# Reading an antibody interface with acyl carrier protein, substitution by substitution

The starting design is an antibody Fv whose heavy chain (HC) and light chain (LC) sit together across the strands and loops of a bacterial acyl carrier protein.

Target: MSKKIFKTIELHGSKSGEISLCNLSNPYGIGSSDILSIGVALKKESGIDWKVHIPYENLKDLITALQEIEKNNT

Starting design: VH: QVQLQESGPGLVKPSETLSLTCTVSGFSISKSILHWVRQAPGKGLEWLGVIANGKNTQYNTPFTSRLTISVDTSKNQFSLKLSSVTAADTAVYYCARYSVFDPDHWGQGTLVTVSS VL: EIVLTQSPDFQSVTPKEKVTITCRASQSVDDSLHWYQQKPDQSPKLLIKHTIIRDSGIPSRFSGSGSGTDFTLTINSLEAEDAATYYCQQLFKSPFTFGQGTKLEIK

Structure prediction before any mutation:
Amino acid sequence: MSKKIFKTIELHGSKSGEISLCNLSNPYGIGSSDILSIGVALKKESGIDWKVHIPYENLKDLITALQEIEKNNT
Amino acid sequence: QVQLQESGPGLVKPSETLSLTCTVSGFSISKSILHWVRQAPGKGLEWLGVIANGKNTQYNTPFTSRLTISVDTSKNQFSLKLSSVTAADTAVYYCARYSVFDPDHWGQGTLVTVSS
Amino acid sequence: EIVLTQSPDFQSVTPKEKVTITCRASQSVDDSLHWYQQKPDQSPKLLIKHTIIRDSGIPSRFSGSGSGTDFTLTINSLEAEDAATYYCQQLFKSPFTFGQGTKLEIK
């Protein structure tokens, strides 16, 4: 497995929290499909507190939903 | 339903080849990451090897000269052969499918005893 | 080869107490560290994948933490059914080794 960090975003309202967006290659050994890992750390020095794995097949629908949420709430 | 089931002889003589088959259903071997794991009586889990997507194999270091993992997609089976066995190869043998999104699936395990 | 060392090897515990099991890797495995539960005469069952993600149907009393080389499985309020042997496994680099196991028994 290898991990590539695409982006870290400061977690609003925290002292040192962050949101991380990463690619994981071979997450279950050689030949397993790549996956998007989205993590949240309340304190980046303490490590990720929560994370989810998102199939790239779902990425377009997720982006569309998040764009609509932003439009309607900001 | 995803299912895996190990089968083979429960008794193998020293110096012979241990041969096991995992019969699978509910998924495609050619699109799966399939492992063999064993456990000697009263001992821990030992990873033996993997076959990825019906093609690519990797073996645990002590087994590289004795272990072969292969597939027969027409029978929905993948197999383990361990040559030159000794009493140290007595164990319960498991086949397993690891998945990113589904729960992992393990066979029930089969005991193989190496004895004269 | 990456060696995983668990601690303790054995622990006798009282129901409803918090239990902590550690797994230390001989080199970094990033977050590719997975925890299994095995009850007598049963196949292993995945509890936690990728350090912190509970597998489907796993009770919330199980949690994982750590990164790199130092990992922890926590059972926040032990139940009698949690008496089992627990293993860590890394899927970072072949060979995909297991820890030696930690046996939990109920007092």

Every structure and binding change described here comes from computational prediction, with no laboratory measurement behind it. Residues are numbered sequentially along each chain, without an antibody numbering scheme.

The HC covers the target loop from Tyr28 to Ser32, and HC Phe101 reaches target Ile35 and Pro55. The LC meets the same loop around Pro27 and Tyr28, along with the target's N-terminal Met1 and strand residues including Lys3, Lys51 and His53. Each mutant is compared with the parent sequence, meaning the best design so far.

## 1. What does LC leucine 91 to phenylalanine do?

Result: Predicted binding is reduced, and leucine stays. In CDR-L3, Leu91 rests against target Tyr28. A rigid aromatic ring may fit that space poorly, but the mutant cannot be placed reliably on the target, so its contacts are unknown.

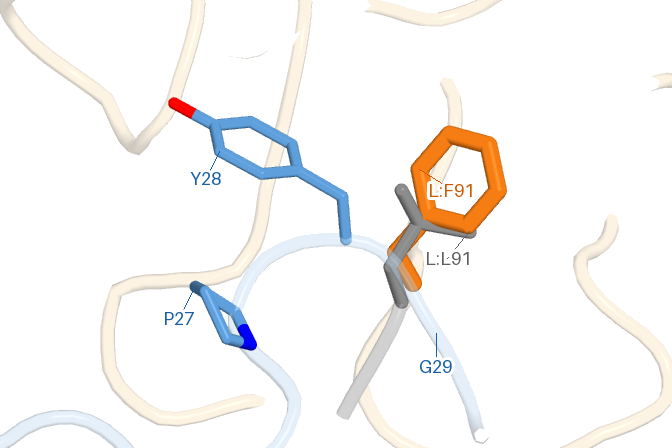
LC leucine 91 to phenylalanine, with the old side chain in gray, the new one in orange and target Pro27, Tyr28 and Gly29 in blue. Here and below, any dashes link polar atoms that lie close in one sampled model; a bond that most other predictions lack is treated as absent in the text.

## 2. How does HC serine 99 to glycine fare?

Result: The substitution is expected to help, and it joins the parent sequence. Ser99 in CDR-H3 only grazes target Tyr28, and glycine makes no consistent target contact. Elsewhere, LC His50 picks up target Met1 while HC Val100 loses target Ile35. These contacts do not clearly explain the gain, though glycine's flexibility may let the loop settle more comfortably.

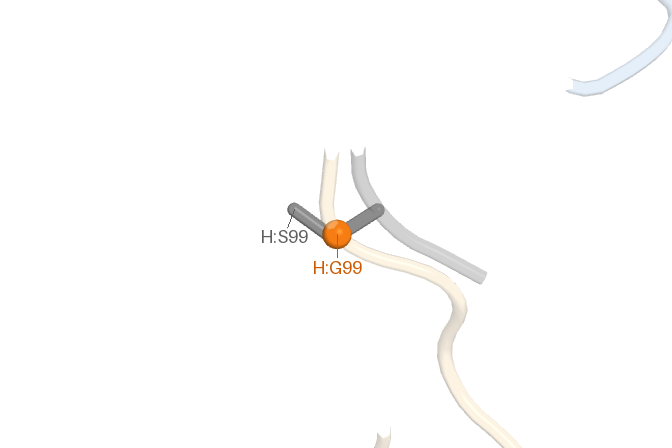
HC serine 99 to glycine, with no target residue near enough to draw.

## 3. What about LC serine 32 to glycine?

Result: Predicted binding is essentially unchanged, so the parent sequence keeps serine. This CDR-L1 residue lies against target Met1, which glycine hardly reaches. LC Asp30 and His50 also lose touch with Met1, suggesting that these particular contacts contribute little.

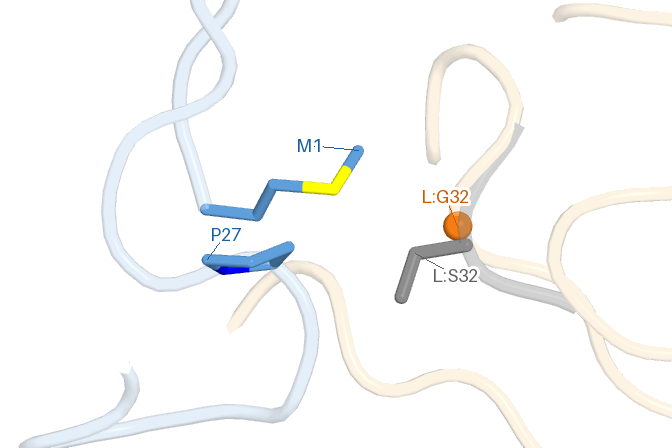
LC serine 32 to glycine, beside target Met1 and Pro27.

## 4. What happens with LC aspartate 31 to serine?

Result: Predicted binding is greatly reduced, and aspartate is retained. Asp31 in CDR-L1 forms salt bridges with target Lys3 and Lys51. The mutant has no dependable modelled position, but a short, neutral serine presumably cannot replace a negative charge between the lysines.

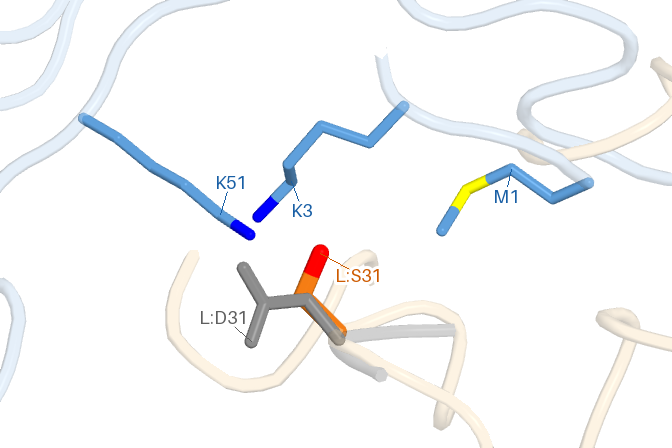
LC aspartate 31 to serine, laid onto the parent's pose, with target Met1, Lys3 and Lys51.

## 5. How does LC leucine 91 to tryptophan compare?

Result: This is expected to hurt badly, so leucine remains. The prediction offers no trustworthy arrangement to show what replaces its contact with target Tyr28. Since phenylalanine also does poorly, the likely lesson is that this site has little room for aromatic bulk.

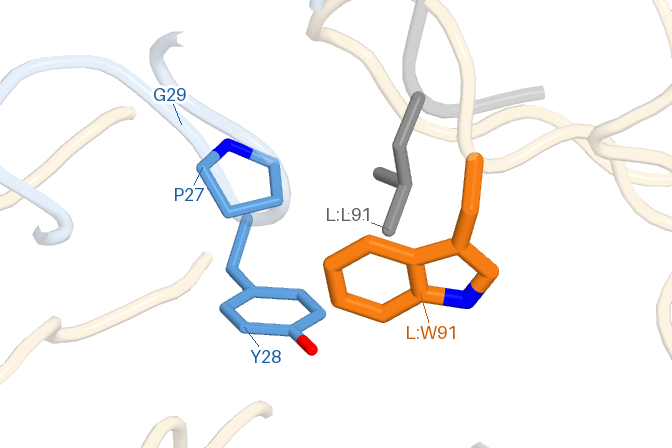
LC leucine 91 to tryptophan, near target Pro27, Tyr28 and Gly29.

## 6. What if LC serine 32 to glutamate accompanies LC phenylalanine 92 to tyrosine?

Result: The pair sharply reduces predicted binding, and neither substitution is kept. Both original residues touch target Met1, and Phe92 also shares a backbone hydrogen bond with it. The mutant's placement is uncertain. Added charge or bulk may disturb this corner, but neither substitution can be blamed individually.

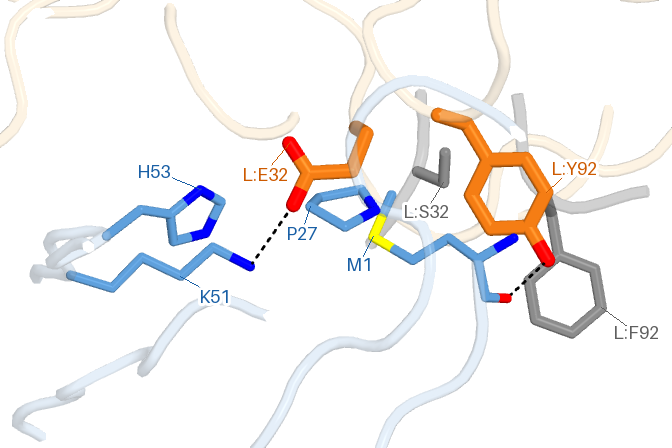
LC serine 32 to glutamate and phenylalanine 92 to tyrosine, with target Met1, Pro27, Lys51 and His53.

## 7. What follows from LC aspartate 31 to asparagine?

Result: Predicted binding is much reduced, and the parent sequence stands. Asparagine is close to aspartate in size and shape, but cannot form its salt bridges with target Lys3 and Lys51. Although no convincing complex emerges, the comparison points to charge as the important property.

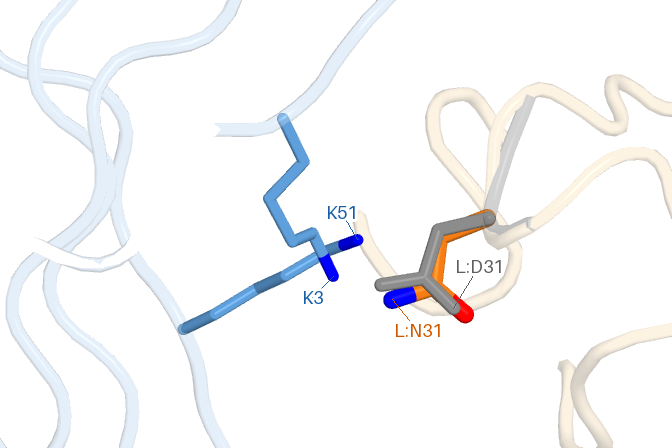
LC aspartate 31 to asparagine, overlaid on the parent's pose, with target Lys3 and Lys51.

## 8. What do HC asparagine 56 to leucine and HC tyrosine 98 to lysine do together?

Result: Predicted binding is greatly improved, and both enter the parent sequence. In CDR-H2, Leu56 packs against target Ile30, which asparagine only brushes. In CDR-H3, Lys98 likewise turns a glancing contact with target Tyr28 into real packing. HC Phe101 also gains target Ile54, while LC His50 loses target Met1.

Leucine is a natural hydrophobic partner for isoleucine, and lysine's long, flexible chain can lie along an aromatic ring. Either or both could account for the gain.

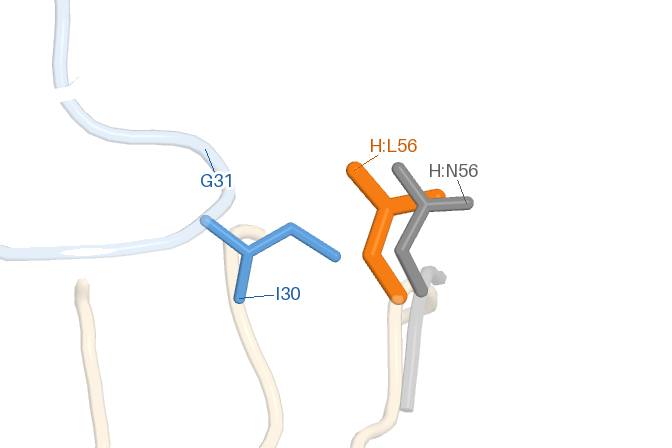
HC asparagine 56 to leucine, beside target Ile30 and Gly31.

## 9. How does LC serine 32 to valine fare?

Result: Valine is expected to hurt and is not adopted. Both residues contact target Met1, so the contacts alone give no explanation. Given that glycine is tolerated, a branched side chain may simply be too bulky here.

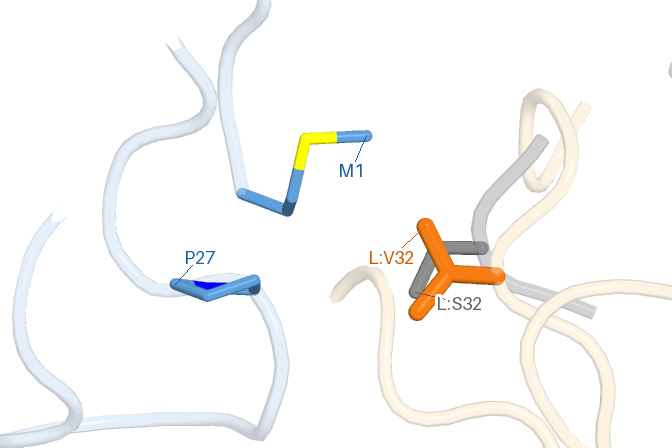
LC serine 32 to valine, with target Met1 and Pro27.

## 10. What is the effect of HC isoleucine 33 to serine?

Result: Predicted binding is reduced, so isoleucine stays. Ile33 in CDR-H1 sits against target Ser32, whereas the new serine hydrogen-bonds to the backbone of target Ile30. HC Val50, HC Val100 and LC His50 gain packing contacts, but HC Asn53 loses its hydrogen bond to the target's Gly31 backbone. The new interactions apparently do not repay the loss of that bond and of isoleucine's packing.

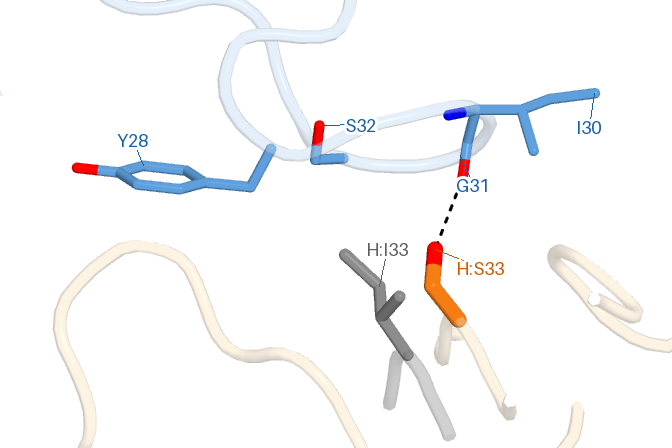
HC isoleucine 33 to serine, with target Tyr28, Ile30, Gly31 and Ser32.

## 11. What happens with LC histidine 50 to phenylalanine?

Result: Predicted binding is improved, and this mutant becomes the parent sequence. In CDR-L2, phenylalanine gives up histidine's hydrogen bond to the target's Pro27 backbone. It preserves the packing with target Pro27, Tyr28 and His53 and the backbone hydrogen bond to Lys51, and it also reaches Met1 and Leu24.

LC His34, Lys49 and Leu91 all lose contact with target Tyr28. Even so, a nonpolar ring seems the better match for this largely hydrophobic patch.

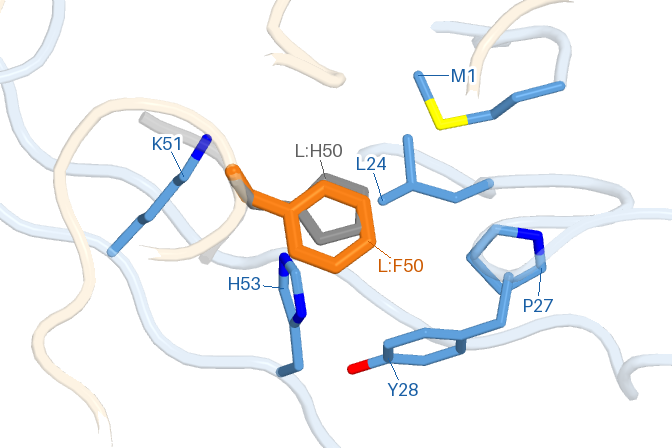
LC histidine 50 to phenylalanine, among target Met1, Leu24, Pro27, Tyr28, Lys51 and His53.

## 12. What about HC leucine 56 to isoleucine with LC phenylalanine 50 to arginine?

Result: Together they are expected to hurt severely, and both are dropped. In the parent, HC Leu56 meets target Ile30 and LC Phe50 covers the patch around target Pro27. The mutant's contacts cannot be read with confidence. Putting charged arginine on that patch is the more drastic change, though its effect is not isolated.

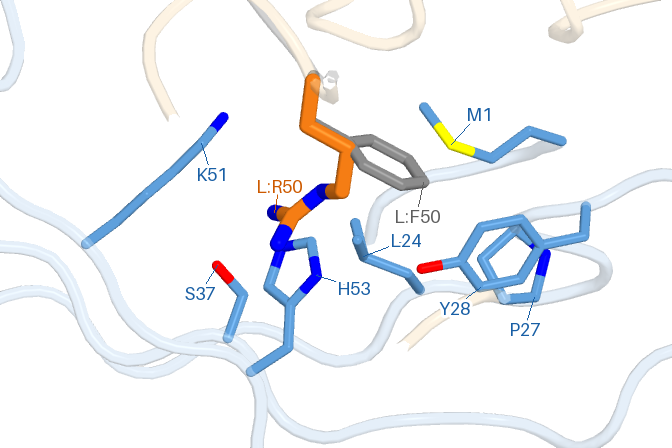
LC phenylalanine 50 to arginine, laid onto the parent's pose, with target residues including Leu24, Pro27, Tyr28 and Lys51.

## 13. What does LC serine 32 to arginine do?

Result: Predicted binding is strongly reduced, and serine is kept. Arginine trades the contact with target Met1 for packing on Ser2 and hydrogen bonds to the Ser2 and Ser25 backbones. LC Asp30 and Phe92 also engage target Ser2.

Meanwhile, LC Asp31 loses its salt bridge to target Lys3, and target Met1 loses both its contact with LC Phe50 and its backbone bond with LC Phe92. The long side chain appears to displace more valuable interactions than it creates.

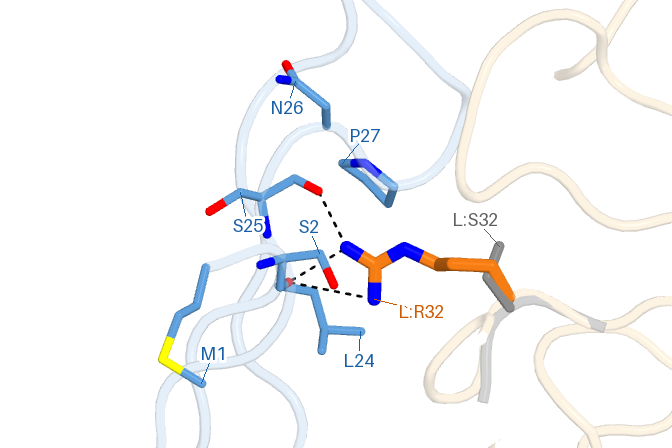
LC serine 32 to arginine, with target Met1, Ser2 and Leu24 through Pro27.

## 14. How does HC glutamine 58 to glutamate compare?

Result: There is little difference in predicted binding, and glutamine remains. Both side chains lean on target Ile30 from CDR-H2, suggesting that their shared shape matters more than their charge.

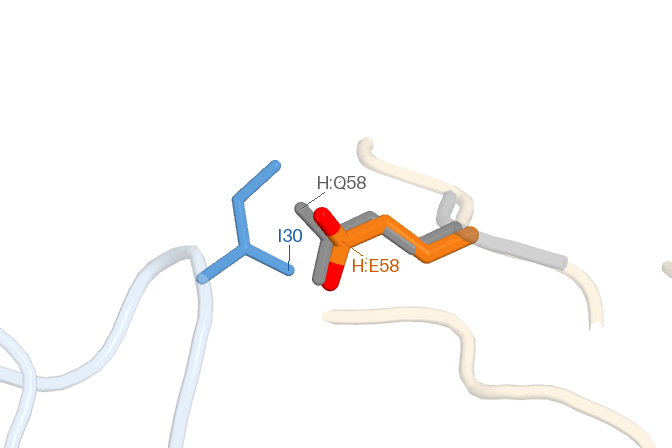
HC glutamine 58 to glutamate, next to target Ile30.

## 15. What if HC leucine 56 to asparagine accompanies LC aspartate 31 to isoleucine?

Result: A large reduction in predicted binding leaves the parent sequence as it is. HC Asn56 scarcely reaches target Ile30, and LC Ile31 replaces the salt bridges with packing on target Leu24 and Lys51. Other contacts shift too: target Tyr28 gains a hydrogen bond from HC Asp104 but loses HC Val100, and LC Phe50 loses target Met1. Each substitution removes a plausible source of stability, so both may contribute.

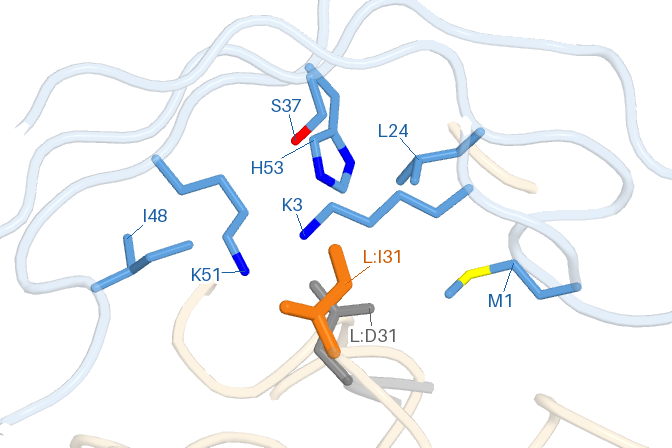
LC aspartate 31 to isoleucine, with target residues including Lys3, Leu24 and Lys51.

## 16. What is the effect of LC aspartate 31 to tyrosine?

Result: Tyrosine is expected to hurt greatly, and aspartate stays. The new residue contacts target Ile48 and Lys51 and hydrogen-bonds to the Ile48 backbone, but the salt bridges disappear. LC Phe50 also loses target Met1 and its backbone bond to Lys51. Even with some added HC contacts, the ring seems unable to make up for the missing charge.

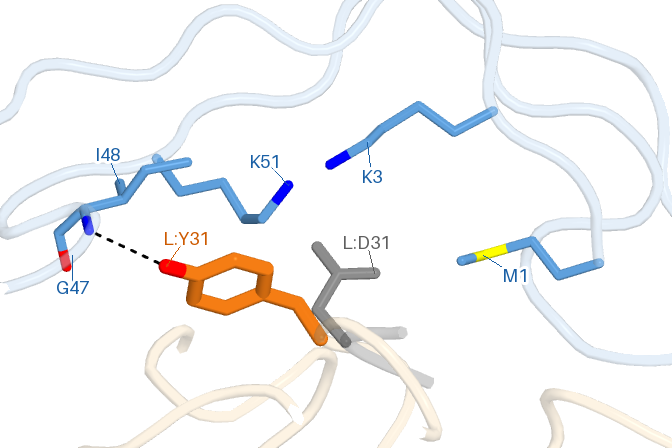
LC aspartate 31 to tyrosine, with target Met1, Lys3, Gly47, Ile48 and Lys51.

## The resulting design and the target's preferences

The best design overall comes from mutant 11: VH: QVQLQESGPGLVKPSETLSLTCTVSGFSISKSILHWVRQAPGKGLEWLGVIANGKLTQYNTPFTSRLTISVDTSKNQFSLKLSSVTAADTAVYYCARKGVFDPDHWGQGTLVTVSS VL: EIVLTQSPDFQSVTPKEKVTITCRASQSVDDSLHWYQQKPDQSPKLLIKFTIIRDSGIPSRFSGSGSGTDFTLTINSLEAEDAATYYCQQLFKSPFTFGQGTKLEIK

It carries HC asparagine 56 to leucine, HC tyrosine 98 to lysine, HC serine 99 to glycine and LC histidine 50 to phenylalanine. Its predicted binding is greatly improved over the start, and its interface is modelled with confidence.

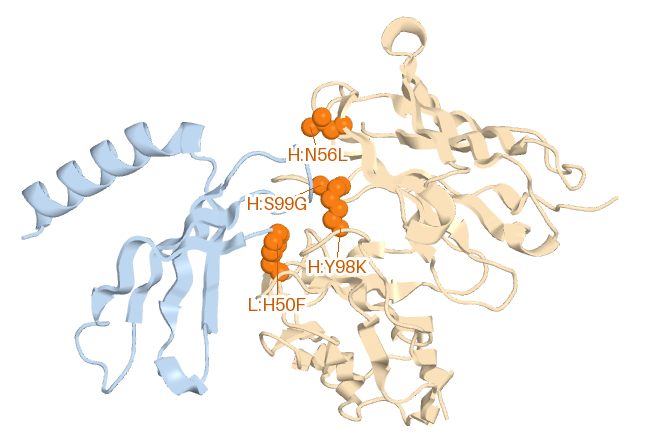
The whole final complex, with the target in pale blue, the binder in pale orange and side chains that differ from the start as orange spheres.

On the LC, the predictions favor a negatively charged aspartate at position 31, facing target Lys3 and Lys51, and a nonpolar ring at 50, covering the patch around target Leu24, Pro27 and Tyr28. They also favor serine or glycine at LC 32, probably because a small residue leaves target Met1 free to pair with LC Phe92.

On the HC, they favor side chains that pack along the target's Tyr28 to Ser32 loop: isoleucine at 33, and leucine at 56 together with lysine at 98. Glycine is preferred to serine at HC 99, while HC 58 accepts glutamine or glutamate. HC Phe101 covers target Ile35 and His53 through Pro55, although no mutant tests it.

The changes to avoid, by these predictions, are removing the charge at LC 31, enlarging LC 32, putting an aromatic ring at LC 91 and shrinking HC 33 to serine. New contacts are not expected to help when they cost the salt bridges or hydrogen bonds around the target's N-terminus and its Lys3 and Lys51 pair.